User: The target is bacterial S-adenosylmethionine decarboxylase proenzyme.

Target sequence: MSKNNLKPALHAVQTEQAAADEHFICKDGMRYAGMHLIIDLWGGKHLDNLALVKQALTEAVSEIGATLLNIDLHHFEPNGGISGVAVLAESHMSIHTWPEKGYAALDVFVCGDCQPQKAIPVLRRAFLPDNIQCTELKRGLVL

Starting minibinder: MNLDYEVEYDPDDGSYRVSFPIDKVGSDEFLELLDLIWSYDPLGIRMEEENEDTFIIIFNEEEVQ

Advisor: The structures and binding effects described here are all model predictions, not experimental findings.

User: What does I22A do, in a loop of the binder?

Advisor: The mutant ranks about the same, so the parent sequence stays. Binder I22 rests against target R124, while the alanine mutant cannot be placed reliably on the target. The ranking suggests that the larger side chain adds little, but there is no dependable structure to confirm it.

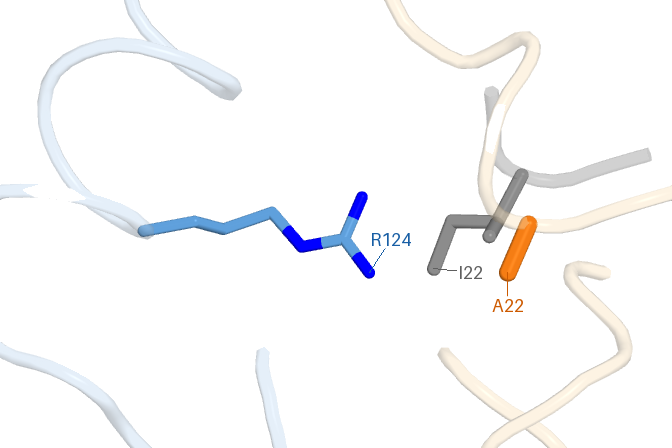
Binder edit I22A, with the old side chain in gray, the new one in orange and target R124 in blue. In every panel, a dashed line is a polar contact in that particular model; the text follows the consensus of the predictions, so the two can differ.

User: How about E6D, also in a loop?

Advisor: Predicted binding is essentially unchanged, and the edit is not kept. Binder E6 only grazes target K3, and the shorter aspartate finds no lasting partner. Binder V25 also loses contact with target P121, at no apparent cost.

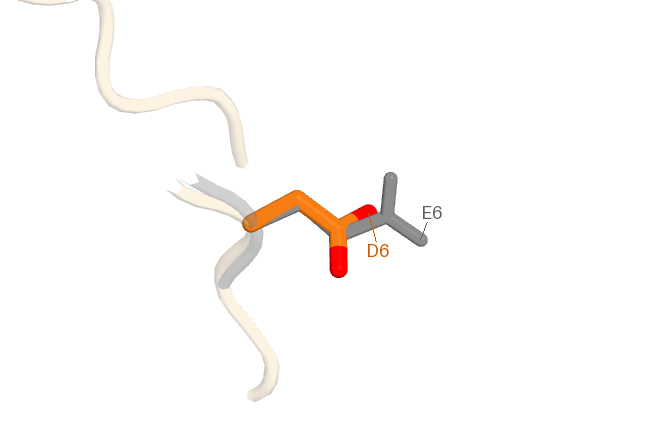
Binder edit E6D, with the old binder laid onto the new pose and no target residue near enough to draw.

User: And L34I, in the first helix?

Advisor: This mutant ranks better and becomes the parent sequence. Leucine and isoleucine both lie against target Q117, and binder V25 loses its contact with target P121, so the contacts do not explain the gain. Isoleucine branches closer to the backbone, which may fit this spot more comfortably.

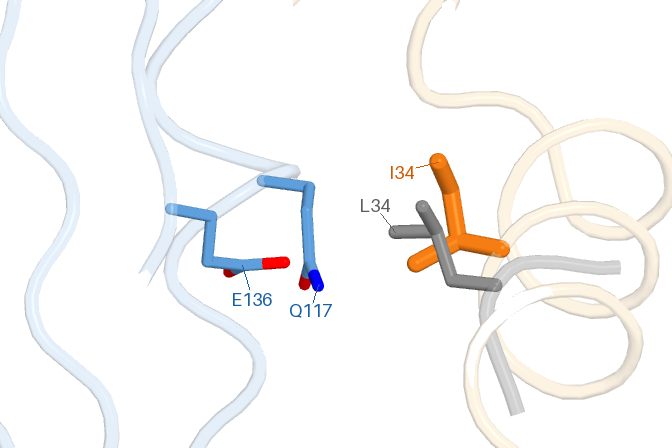
Binder edit L34I beside target Q117 and E136.

User: What happens with W38R/S39E/M47W/E48T?

Advisor: Predicted binding is far weaker, so the parent sequence stands. In its first helix, W38 lies against target M35, E136, L137 and K138 and hydrogen-bonds to E136, while binder S39 brushes target D28. In its third strand, M47 pairs backbones with target C134 and packs against it, and E48 touches target Q133. The mutant has no trustworthy pose. Both helix and strand may be disturbed, but no single edit can be blamed.

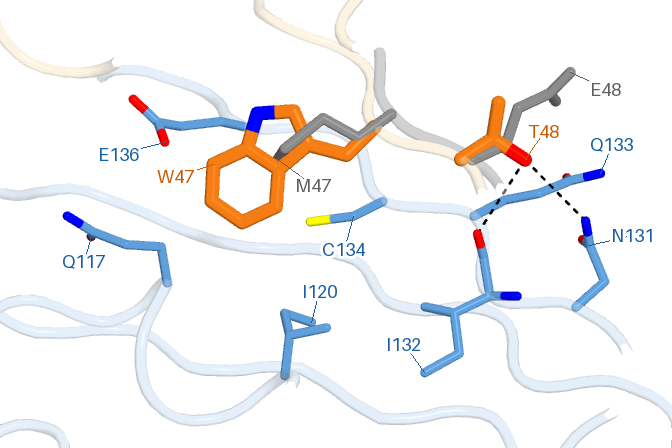
Binder edits M47W and E48T, with target residues including I132, Q133 and C134.

User: What about I45M, in the third strand?

Advisor: It is a poorer predicted binder and is dropped. Binder I45 makes a backbone hydrogen bond with target E136, part of the pairing between the two proteins' strands. The mutant's placement is uncertain. Isoleucine favors strand conformations, so the more flexible methionine may support that pairing less well.

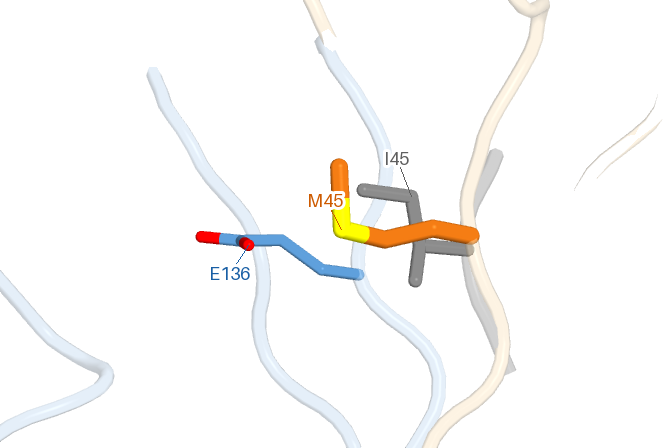
Binder edit I45M next to target E136.

User: How does E6D/I34L/E48Q/E50L fare?

Advisor: It ranks worse, and none of it is carried forward. In the current parent sequence, E6 forms a salt bridge with target K3, I34 meets target Q117, E48 meets target Q133, and E50, in the third strand, has no regular partner. No reliable complex emerges for the mutant. Undoing the favorable L34I plausibly contributes, though the other edits may matter too.

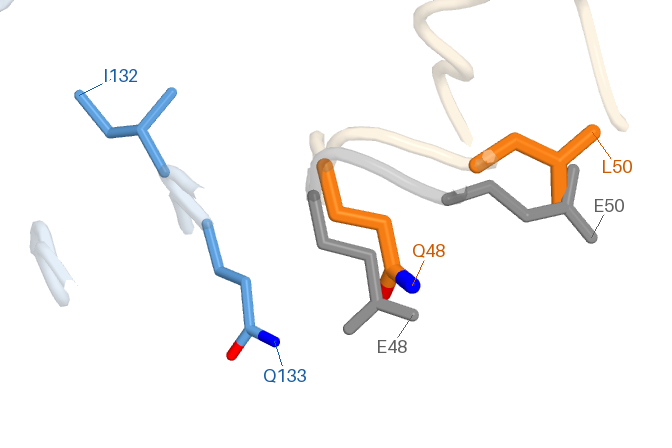
Binder edits E48Q and E50L with target I132 and Q133.

User: What does W38R do by itself?

Advisor: Predicted affinity is lower, so tryptophan stays. Its ring covers target M35 and the stretch from E136 to K138, whereas the arginine mutant has no well-defined pose. A positive charge may be unwelcome beside target K138. The drop is smaller than for W38R/S39E/M47W/E48T, suggesting that the other edits in that set add harm.

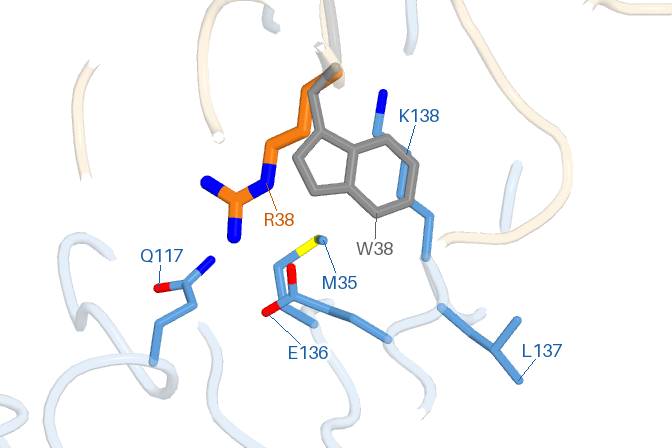
Binder edit W38R laid onto the earlier design's pose, with target M35, Q117, E136, L137 and K138.

User: And E6Q?

Advisor: The ranking hardly moves, and the parent sequence is retained. Neutral glutamine gives up the salt bridge to target K3 and makes no persistent contact, while binder I45 gains packing against target E136. Together with E6D, this suggests that the salt bridge is dispensable.

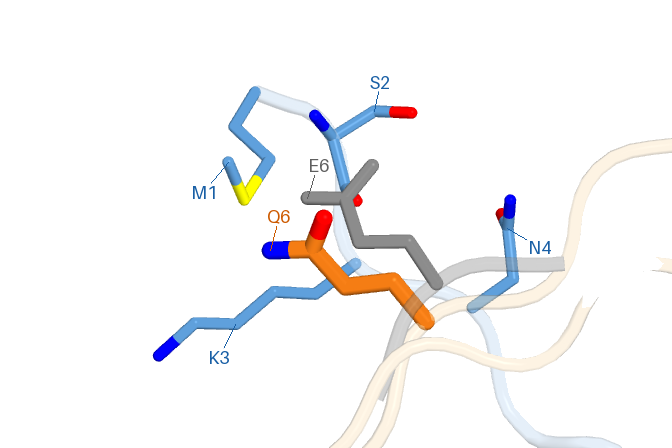
Binder edit E6Q near target M1, S2, K3 and N4.

User: What is the effect of I34R?

Advisor: The mutant is expected to be a weaker binder and is set aside. Binder I34 sits against target Q117, and with arginine the binding mode is unresolved. A long, charged side chain may fit poorly where a compact hydrophobic one does well.

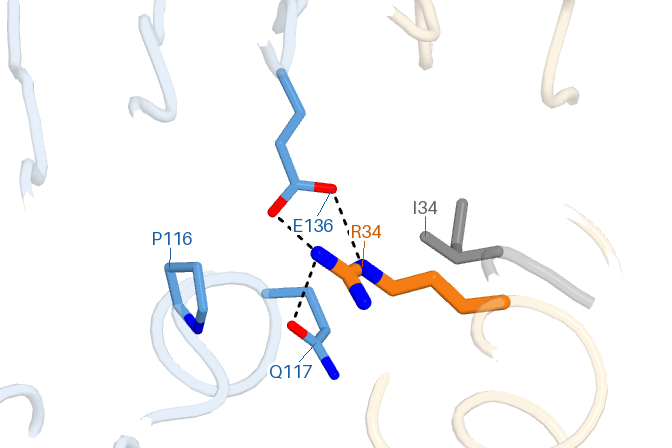
Binder edit I34R with target P116, Q117 and E136.

User: How about I45R?

Advisor: It ranks worse, so I45 remains. Arginine preserves the backbone hydrogen bond with target E136 and adds a salt bridge to it, but also brings its positive charge near target K138. Contact with target M30 passes from binder D41 to P42, and binder F59 picks up target L6. Repulsion may offset the salt bridge, but since neutral methionine also ranks worse, losing isoleucine's branched shape may be the shared cause.

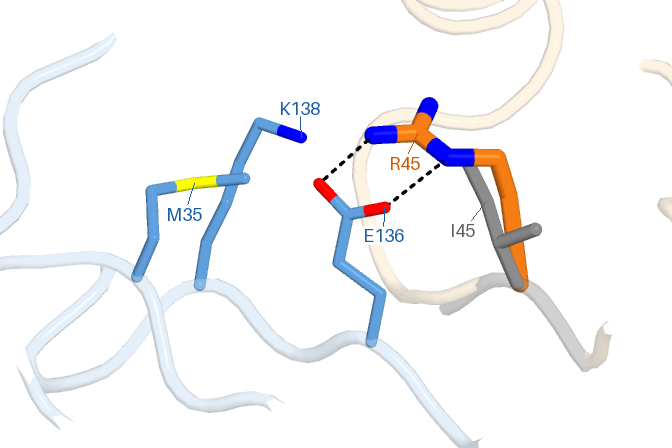
Binder edit I45R with target M35, E136 and K138.

User: What does E61D do, in the loop near the binder's C terminus?

Advisor: Predicted affinity stays about level, and the edit is not adopted. Neither residue engages the target consistently, so shortening the side chain while keeping its charge probably changes little at the interface.

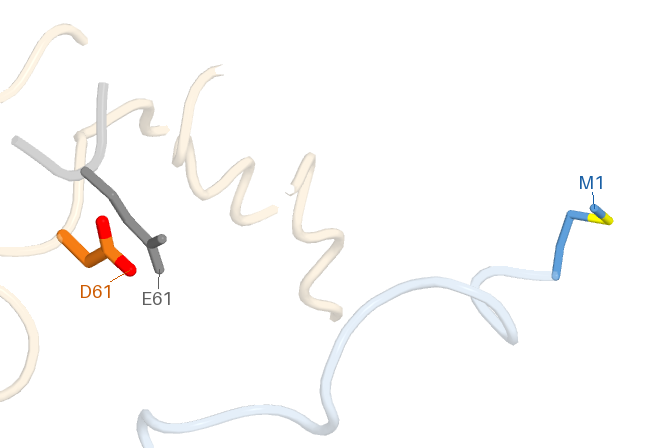
Binder edit E61D with target M1.

User: And E49D, in the third strand?

Advisor: Predicted binding is stronger, and E49D joins L34I in the parent sequence. Like glutamate, aspartate forms a salt bridge with target R124, packs against target N131 and I132, and hydrogen-bonds to both through its backbone. It also adds a hydrogen bond to the backbone of I132. Elsewhere, binder I45 gains packing against target E136, and binder Y5 loses target L6. The shorter side chain may hold its carboxylate where it can reach both the arginine and the target strand.

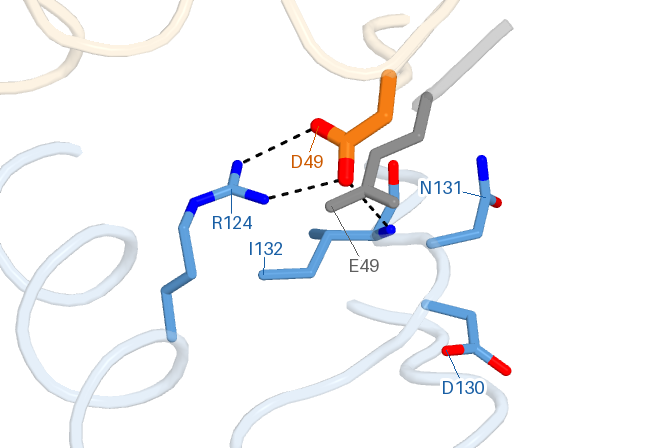
Binder edit E49D with target R124, D130, N131 and I132.

User: What happens with F55W, in the fourth strand?

Advisor: The result is a poorer predicted binder, so F55 is kept. Phenylalanine only skims target I120 and R124. Tryptophan presses against target I120, I132 and C134, but binder D49 loses its packing against I132. The larger ring may crowd the neighboring strand pairing, so added contact need not be a gain.

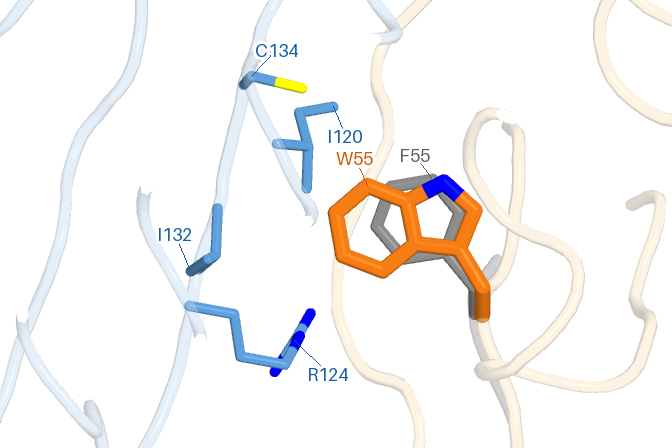
Binder edit F55W among target I120, R124, I132 and C134.

User: How does V7M/I22L/W38Y/E48H compare?

Advisor: It ranks far worse and is discarded. Binder V7, in the first strand, touches target L10, whereas methionine has no stable contact. Binder L22 and H48 still meet target R124 and Q133, respectively. Binder Y38 retains tryptophan's contacts, including the hydrogen bond to target E136, except for target L137. The binder also shifts, and its P42 backbone gains a hydrogen bond to target K138. The lost packing or the shift could matter, but the edits' effects cannot be separated.

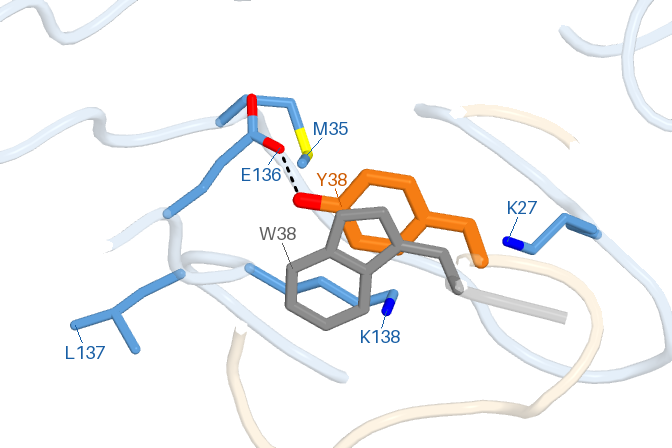
Binder edit W38Y with target K27, M35, E136, L137 and K138.

User: What about Y16Q/W38Y/R46Y/M47W?

Advisor: Predicted affinity is much lower, and the parent sequence is unchanged. Binder Y16, in the second strand, leans on target K7, and binder R46 lightly touches target C134 and T135. Binder W38 covers the patch around target E136, and binder M47 pairs with target C134. The mutant cannot be positioned with confidence. W38Y and M47W each recur in mutants that rank far worse, which makes them suspect, but neither appears alone.

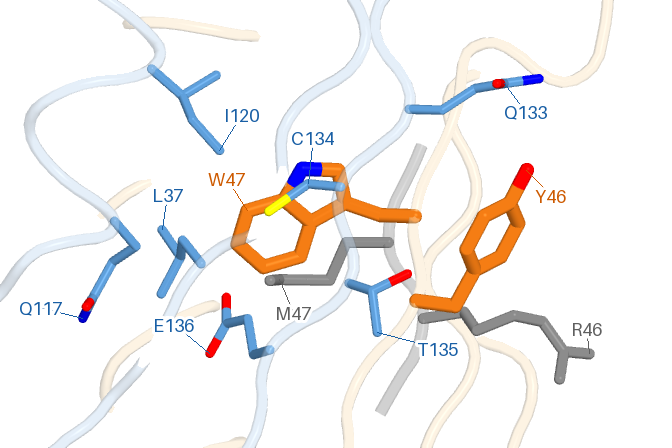
Binder edits M47W and R46Y, with target residues including Q133, C134, T135 and E136.

User: And E6D/W38S/D41A/V64L?

Advisor: This mutant is expected to be a stronger binder and becomes the parent sequence. Binder S38 gives up tryptophan's broad packing and its bond to target E136, instead hydrogen-bonding to target K138 through both backbone and side chain. In the binder's loops, D41A trades packing against target M30 for a light touch on K138, while D6 and L64 just reach target N4 and L143, respectively, where their predecessors have no steady partners. Binder L3 and I34 gain packing against target L10 and Q117, respectively.

A small polar residue at position 38 may let the helix settle differently, but the gain belongs to the whole set. E6D alone makes little difference in the starting design, and the others are not tested singly.

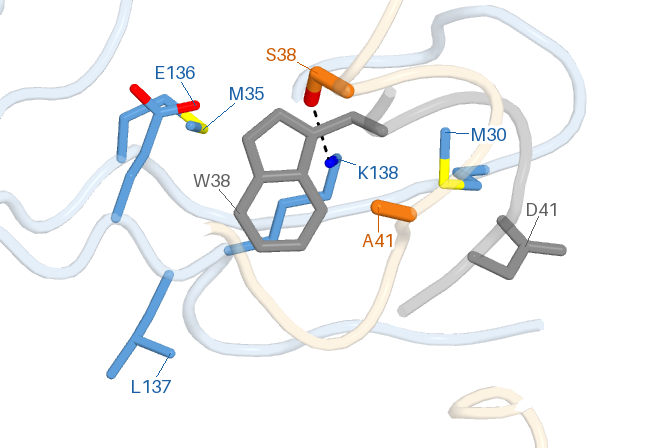
Binder edits W38S and D41A with target M30, M35, E136, L137 and K138.

User: Which design is best overall?

Advisor: The one carrying E6D/L34I/W38S/D41A/E49D/V64L. It ranks far better than the start, and its interface is predicted with confidence.

Final sequence: MNLDYDVEYDPDDGSYRVSFPIDKVGSDEFLELIDLISSYAPLGIRMEDENEDTFIIIFNEEELQ

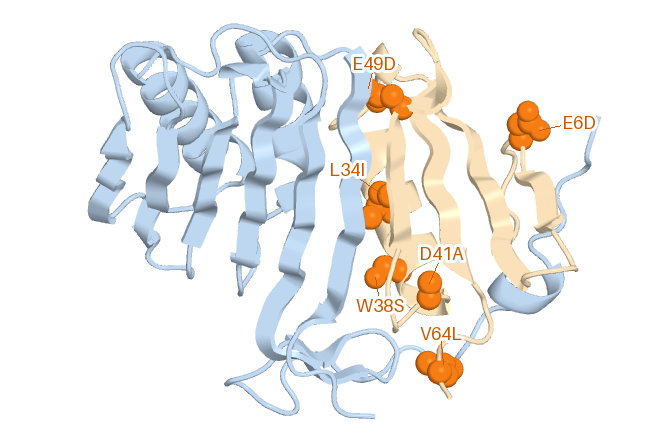
The whole final complex, with the target in pale blue, the binder in pale orange and side chains that differ from the start as orange spheres.

User: What does this target want from a binder?

Advisor: The predictions favor a binder strand paired with the target's, with binder positions 45, 47 and 49 bonding to the backbones of target E136, C134 and I132. Position 45 does better with isoleucine than with methionine or arginine. Position 47 retains methionine, and position 49 prefers aspartate, a short acid that reaches both target R124 and the I132 backbone.

In the binder's helix, the predictions favor compact, hydrophobic I34 against target Q117 and, alongside its companion edits, small, polar S38 bonding to target K138. Binder D35 forms a salt bridge with target K27, and binder Y40 lies against target A9, L10 and H11, though no edit tests either.

The modelled results argue against arginine at binder positions 34, 38 and 45 and tryptophan at 55, and less certainly against tryptophan at 47 and tyrosine at 38. The single edits at positions 6, 22 and 61 make little difference. Overall, the predictions favor side chains that fit closely and preserve the strand pairing over those that add bulk or positive charge.